Mutations at the interface of a nanobody with a DjlA domain protein

A loop phenylalanine was the most distinctive residue of the site on the target, a co-chaperone DjlA N-terminal domain-containing protein from Alphaproteobacteria. The binder was a 118-residue nanobody. All structures and binding effects reported here were computed, not measured.

Target sequence: MIVFDKLSLRQKTVLLALAKRMMIADSKVVIEEDALFGMLHAELGTNISTPTQDVFGEIDVSVFDDAHSQVVLILTLATMAFVDDNFHPNESSVLMKVTEQVNFSASDIAAVMDLAERQGRLIKDTESLFTRMSTR

Starting nanobody: QVQLVESGGGLVQAGGSLRLSCAASGSTFSNLAMGWYRQAPGKERELVAAILSSGRLIYYADSVKGRFTISRDNAKNTVYLQMNSLKPEDTAVYYCAADNFRTLSHYWGQGTQVTVSS

Computed backbone of the complex, before any changes:
Amino acid sequence: MIVFDKLSLRQKTVLLALAKRMMIADSKVVIEEDALFGMLHAELGTNISTPTQDVFGEIDVSVFDDAHSQVVLILTLATMAFVDDNFHPNESSVLMKVTEQVNFSASDIAAVMDLAERQGRLIKDTESLFTRMSTR
Amino acid sequence: QVQLVESGGGLVQAGGSLRLSCAASGSTFSNLAMGWYRQAPGKERELVAAILSSGRLIYYADSVKGRFTISRDNAKNTVYLQMNSLKPEDTAVYYCAADNFRTLSHYWGQGTQVTVSS
Repeated sequence: MIVFDKLSLRQKTVLLALAKRMMIADSKVVIEEDALFGMLHAELGTNISTPTQDVFGEIDVSVFDDAHSQVVLILTLATMAFVDDNFHPNESSVLMKVTEQVNFSASDIAAVMDLAERQGRLIKDTESLFTRMSTR
Repeated sequence: QVQLVESGGGLVQAGGSLRLSCAASGSTFSNLAMGWYRQAPGKERELVAAILSSGRLIYYADSVKGRFTISRDNAKNTVYLQMNSLKPEDTAVYYCAADNFRTLSHYWGQGTQVTVSS
């Protein structure tokens, strides 16, 4: 799983807002009821605000100003996209915009996307296992 | 590019009502989340209300809950703010705003003045 402990409070706040926007734009799911979003929020910390006003308005992606925070940003958003069965990360306008704003090589972007796909598959397979076990 | 044009502002007595309109052009309105901000003299601009492209409400400021209603008409490419039970502290320039969540673009209107006299 992705480790968020080196992100600043501001970076965590913007990451959560971007994740929320991506989910609204691509899936139309009620965000407050989404289990994956809830897990992300819990991993970022209870002191991170997700008021609805953070979803509307300008978002400053430039707060992700070092390589570590940029990898965490892209990897998190891409992993969430791969978990969504109706969605492919190469088709997400939010994810594409974010990757355009970092100065990564094509090979580095490909490596991050490959890792995100593998993590997304692991999450989906885990959920499928629990679903099968609960039906006995 | 999206252009936003507000209308419906003016002078009104306390306790009165106004309806603001914001017409959008240029880009597909059905892809835009829409909102209203206001800025009173000497104050920071604040988000008043916001509504998703689907028509789902996402925000009302506590100071306007129960008095203001945001709505949208996608056939007319227009978002509305119905303002009831107006108070002098509602006096501000009201700005229409739009977010395209797919492109992360944010657009502003020119603003319309609302003045509530006691």

Numbering ran sequentially along each chain rather than by an antibody scheme. In the starting model, target F56 lay among binder residues A33, Y37, L47, A50, A97, D99 and H106. The binder's CDR2 loop met target I24, V30 and T52, while CDR3 reached helical residues including target R21, S93 and K97. Each mutant was made from, and compared with, the best design so far, called the incumbent.

1. A50→W was, in short, predicted to be far worse. Binder A50, in CDR2, had rested against target F56, whereas the tryptophan mutant could not be placed on the target with confidence. The indole probably needed space occupied by the target's ring. Alanine was retained.

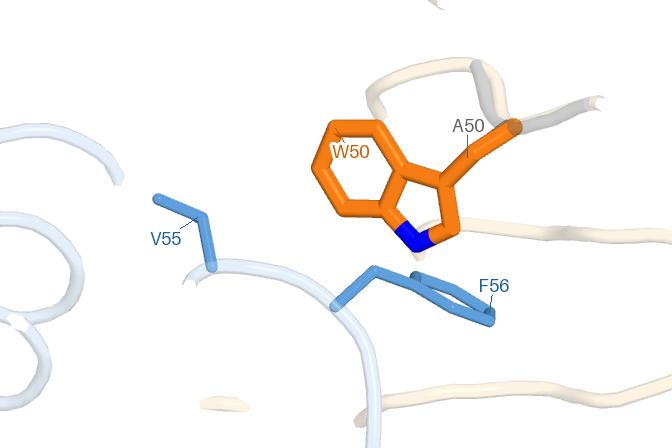
A50→W, laid onto the earlier pose, with the old side chain in gray, the new one in orange and target V55 and F56 in blue. Dashes in these pictures mark polar contacts in a single prediction; the text counts only contacts that most of the models share.

2. Were L52→R adopted, the target was expected to be held far more weakly. The CDR2 leucine had made a nonpolar contact with target I24, and no reliable pose emerged with arginine. A long, charged side chain plausibly suited this hydrophobic spot poorly, and leucine stayed.

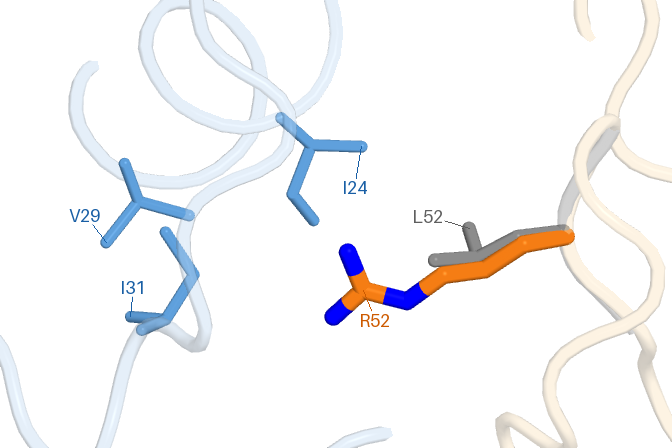
L52→R, laid onto the earlier pose, with target I24, V29 and I31.

3. The I58→L mutant's predicted grip on the target was tighter than before. In CDR2, isoleucine had contacted target T52 and hydrogen-bonded to it through the backbone. Leucine lacked that bond in this model but touched both T52 and F56 of the target. Moving the side-chain branch outward may have improved the nonpolar fit. This mutant became the incumbent.

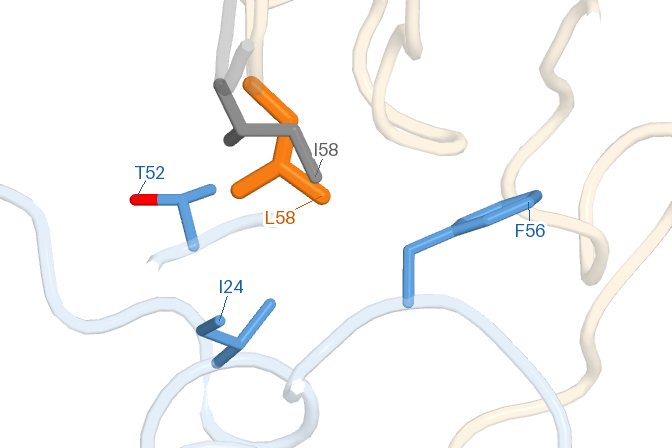
I58→L with target I24, T52 and F56.

4. R102→W was tried, and modelled binding dropped. In the incumbent, this CDR3 arginine lay against target S93 and shared a backbone-to-backbone hydrogen bond with target V94. Tryptophan contacted target N90 instead, and binder L104 gained a contact with target R21. The bulky ring may have drawn the loop out of a better arrangement. Arginine was kept.

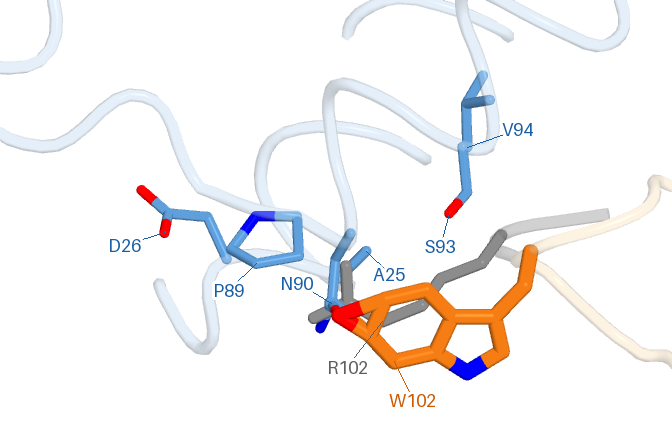
R102→W with target residues including N90, S93 and V94.

5. In the presence of H106→F, computed binding appeared enhanced. Both rings at this CDR3 position lay against target F56, G57 and E58. Elsewhere, binder R102 gained a salt bridge to target D26, while binder L58 lost contact with target F56. The less polar ring may have suited the target loop better, although the salt bridge could also have contributed. The mutation was carried forward with I58→L.

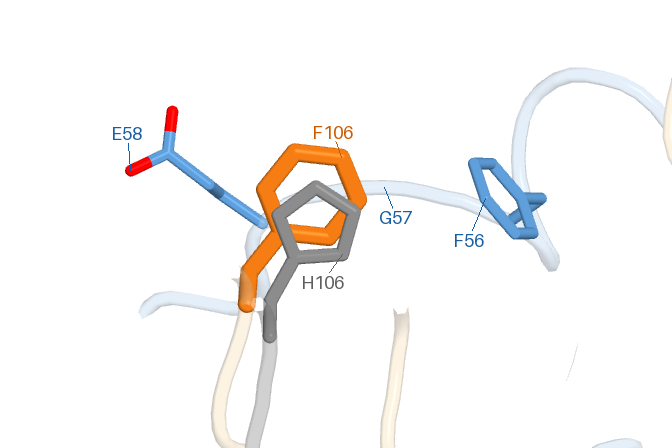
H106→F with target F56, G57 and E58.

6. For T103→E, the prediction was, in a word, neutral. The CDR3 threonine had only grazed target K97, whereas glutamate formed a salt bridge with it. The cost of taking water away from two charges may have offset their attraction, as often happens at protein surfaces. The incumbent was unchanged.

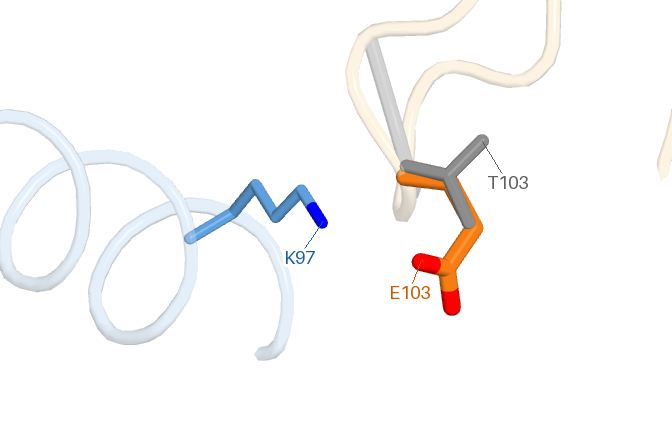
T103→E with target K97.

7. With L104→S in place, the target was expected to be held more tightly. The CDR3 leucine had contacted target L18 and K97; serine kept the K97 contact and settled against target S93, forming a hydrogen bond. Binder F101 gained a contact with target A25 and a backbone hydrogen bond to S93, and binder L58 reached target V55. Binder R102, however, lost its contact and hydrogen bond with target A25 and its salt bridge to target D26. The small polar side chain seemed to let CDR3 reseat against the helix bearing S93. This mutant became the incumbent.

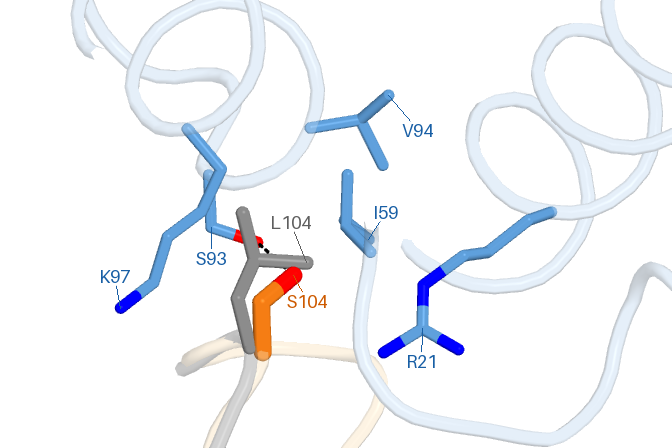
L104→S, with the old binder laid onto the new pose, beside target R21, I59, S93, V94 and K97.

8. The F106→N mutant's modelled grip was far looser than the incumbent's. Phenylalanine had covered target F56, G57 and E58. Asparagine rested only on E58, though it hydrogen-bonded to the G57 backbone. New interactions of binder L58 with target F56 and binder R102 with the target A25 backbone did not compensate. Together with the histidine result, this suggested a preference for a ring, ideally a nonpolar one. Phenylalanine remained.

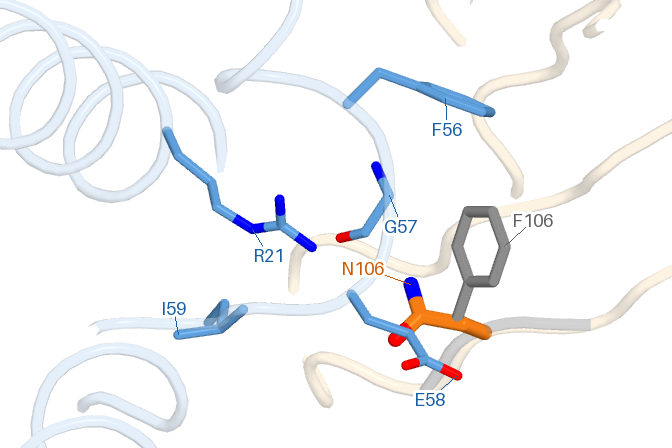
F106→N with target R21, F56, G57, E58 and I59.

9. Y59→F was tried, and predicted binding held roughly steady. The CDR2 tyrosine had touched target T52 and Q53, while phenylalanine touched only Q53. Neither the hydroxyl nor this particular contact with T52 appeared to contribute much. The incumbent kept its tyrosine.

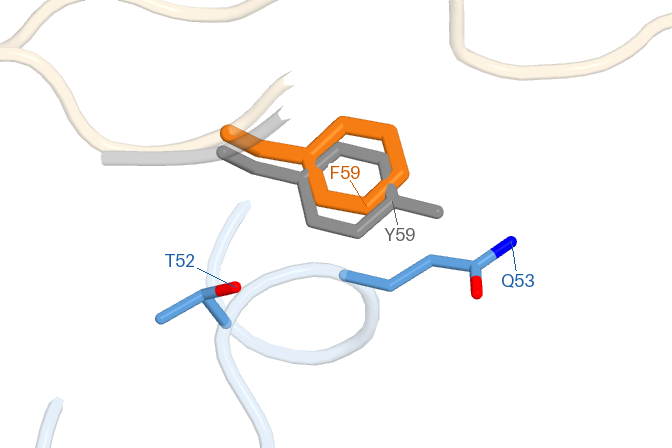
Y59→F with target T52 and Q53.

10. In the presence of G35→T, modelled binding appeared greatly diminished. The CDR1 glycine had scarcely reached target F56. Threonine pressed against that ring, as binder F101 now did too, but binder A33 and Y37 lost contact with it, and binder L58 lost the backbone hydrogen bond to target T52 seen in the incumbent. The added side chain probably displaced the ring from its pocket. Glycine was retained.

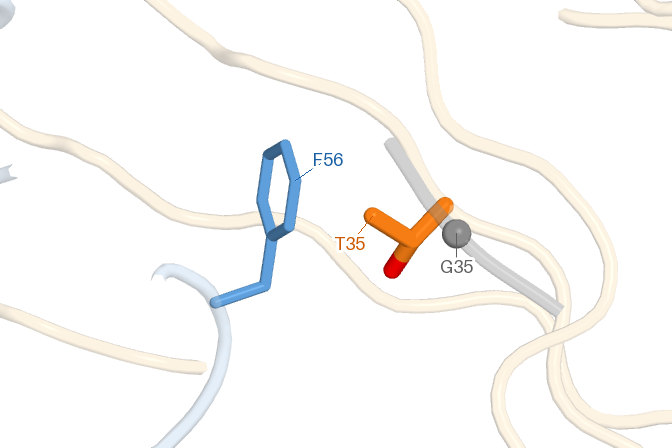
G35→T with target F56.

11. The computed verdict on A50→D was, briefly, far worse. Aspartate still contacted target F56, as alanine had, but the pose shifted and binder L58 lost its backbone hydrogen bond to target T52. Burying a carboxylate beside a nonpolar ring was likely costly. Taken with the tryptophan mutant, this pointed to a need for a side chain both small and nonpolar. Alanine stayed.

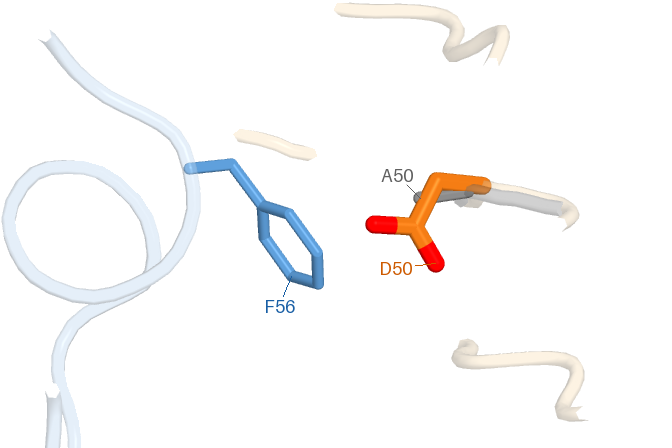
A50→D, with the old binder laid onto the new pose, beside target F56.

12. Were M34→L adopted, the target was predicted to be held about equally tightly. Both residues at this CDR1 position made only marginal contact with target F56. This side chain usually points into a nanobody's core, which could explain why a conservative hydrophobic exchange mattered little. The mutation was not carried forward.

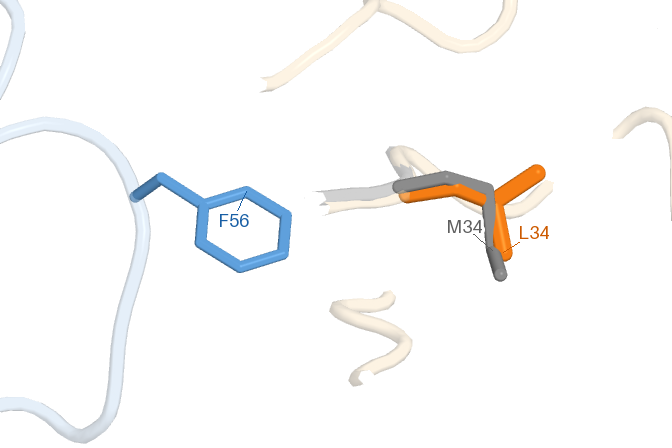
M34→L with target F56.

13. The Y59→M mutant's computed grip was not appreciably tighter or looser than before. Methionine preserved the tyrosine's contacts with target T52 and Q53, although binder L58 lost its backbone hydrogen bond to T52. Binder position 59 thus seemed to require neither a hydroxyl nor a ring. The incumbent stood.

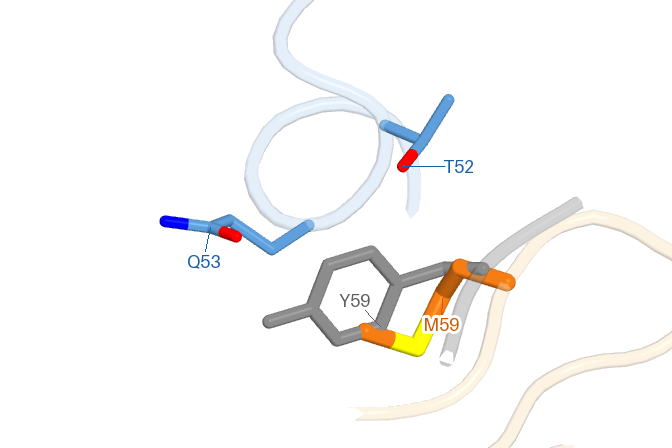
Y59→M with target T52 and Q53.

14. F101→E was tried, and binding fell in the model. The CDR3 phenylalanine had nestled among target R21, I24, A25 and V55, with a backbone hydrogen bond to target S93. The mutant adopted a different pose, in which glutamate merely brushed target T52. A carboxylate apparently could not replace the ring on this largely nonpolar patch, even with a target arginine nearby. Phenylalanine was kept.

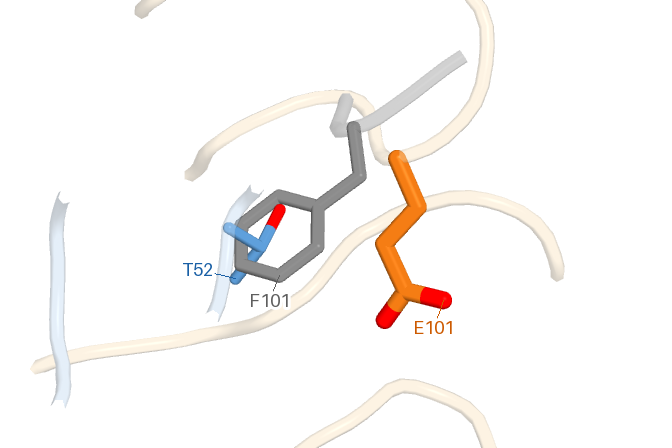
F101→E, with the old binder laid onto the new pose, beside target T52.

15. In the presence of D99→K, predicted binding appeared sharply diminished. The CDR3 aspartate had formed a salt bridge with target R21, contacted target F56 and hydrogen-bonded to the backbone of target G57. Lysine yielded no dependable pose. Reversing the charge presumably replaced attraction to R21 with repulsion and removed a hydrogen-bond acceptor. Aspartate was retained.

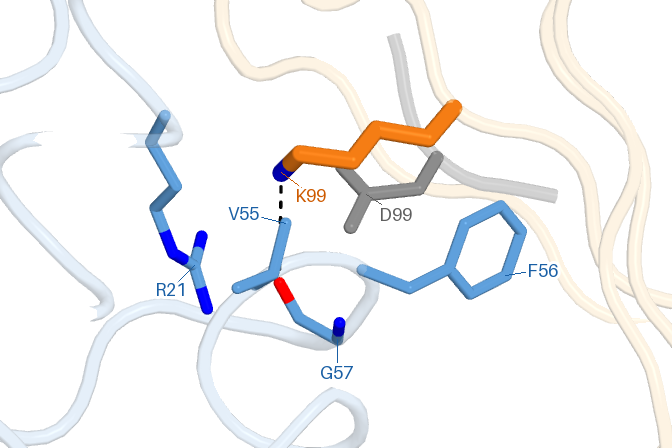
D99→K with target R21, V55, F56 and G57.

The best design overall was I58→L + L104→S + H106→F. It was predicted to bind far better than the starting nanobody, and its interface was modelled with confidence.

Final nanobody: QVQLVESGGGLVQAGGSLRLSCAASGSTFSNLAMGWYRQAPGKERELVAAILSSGRLLYYADSVKGRFTISRDNAKNTVYLQMNSLKPEDTAVYYCAADNFRTSSFYWGQGTQVTVSS

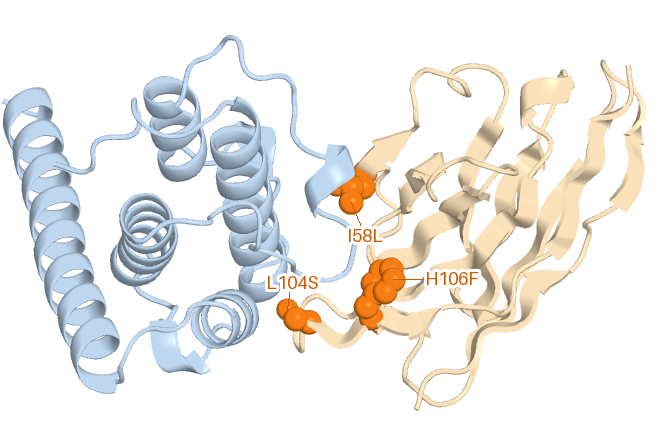
The final complex, with the target in pale blue, the binder in pale orange and the side chains of I58→L + L104→S + H106→F as orange spheres.

The predictions favored a binder that enclosed target F56 without crowding it. Binder A33, Y37, L47, A50 and A97 lined that pocket, with glycine preferred at position 35, a small nonpolar residue at 50 and a nonpolar ring at 106. Beside the pocket, they favored aspartate at binder position 99 for target R21 and G57, phenylalanine at 101 for the patch around target I24 and A25, and leucines at 52 and 58. At binder position 104, a small hydrogen-bonding serine facing target S93 was preferred to leucine. Binder positions 34, 59 and 103 tolerated the substitutions tried, without predicted gain.

The changes to avoid in the binder, according to the models, were added bulk at 35 or 50, charge at the nonpolar positions 50, 52 and 101, charge reversal at 99, tryptophan at 102 and loss of the ring at 106.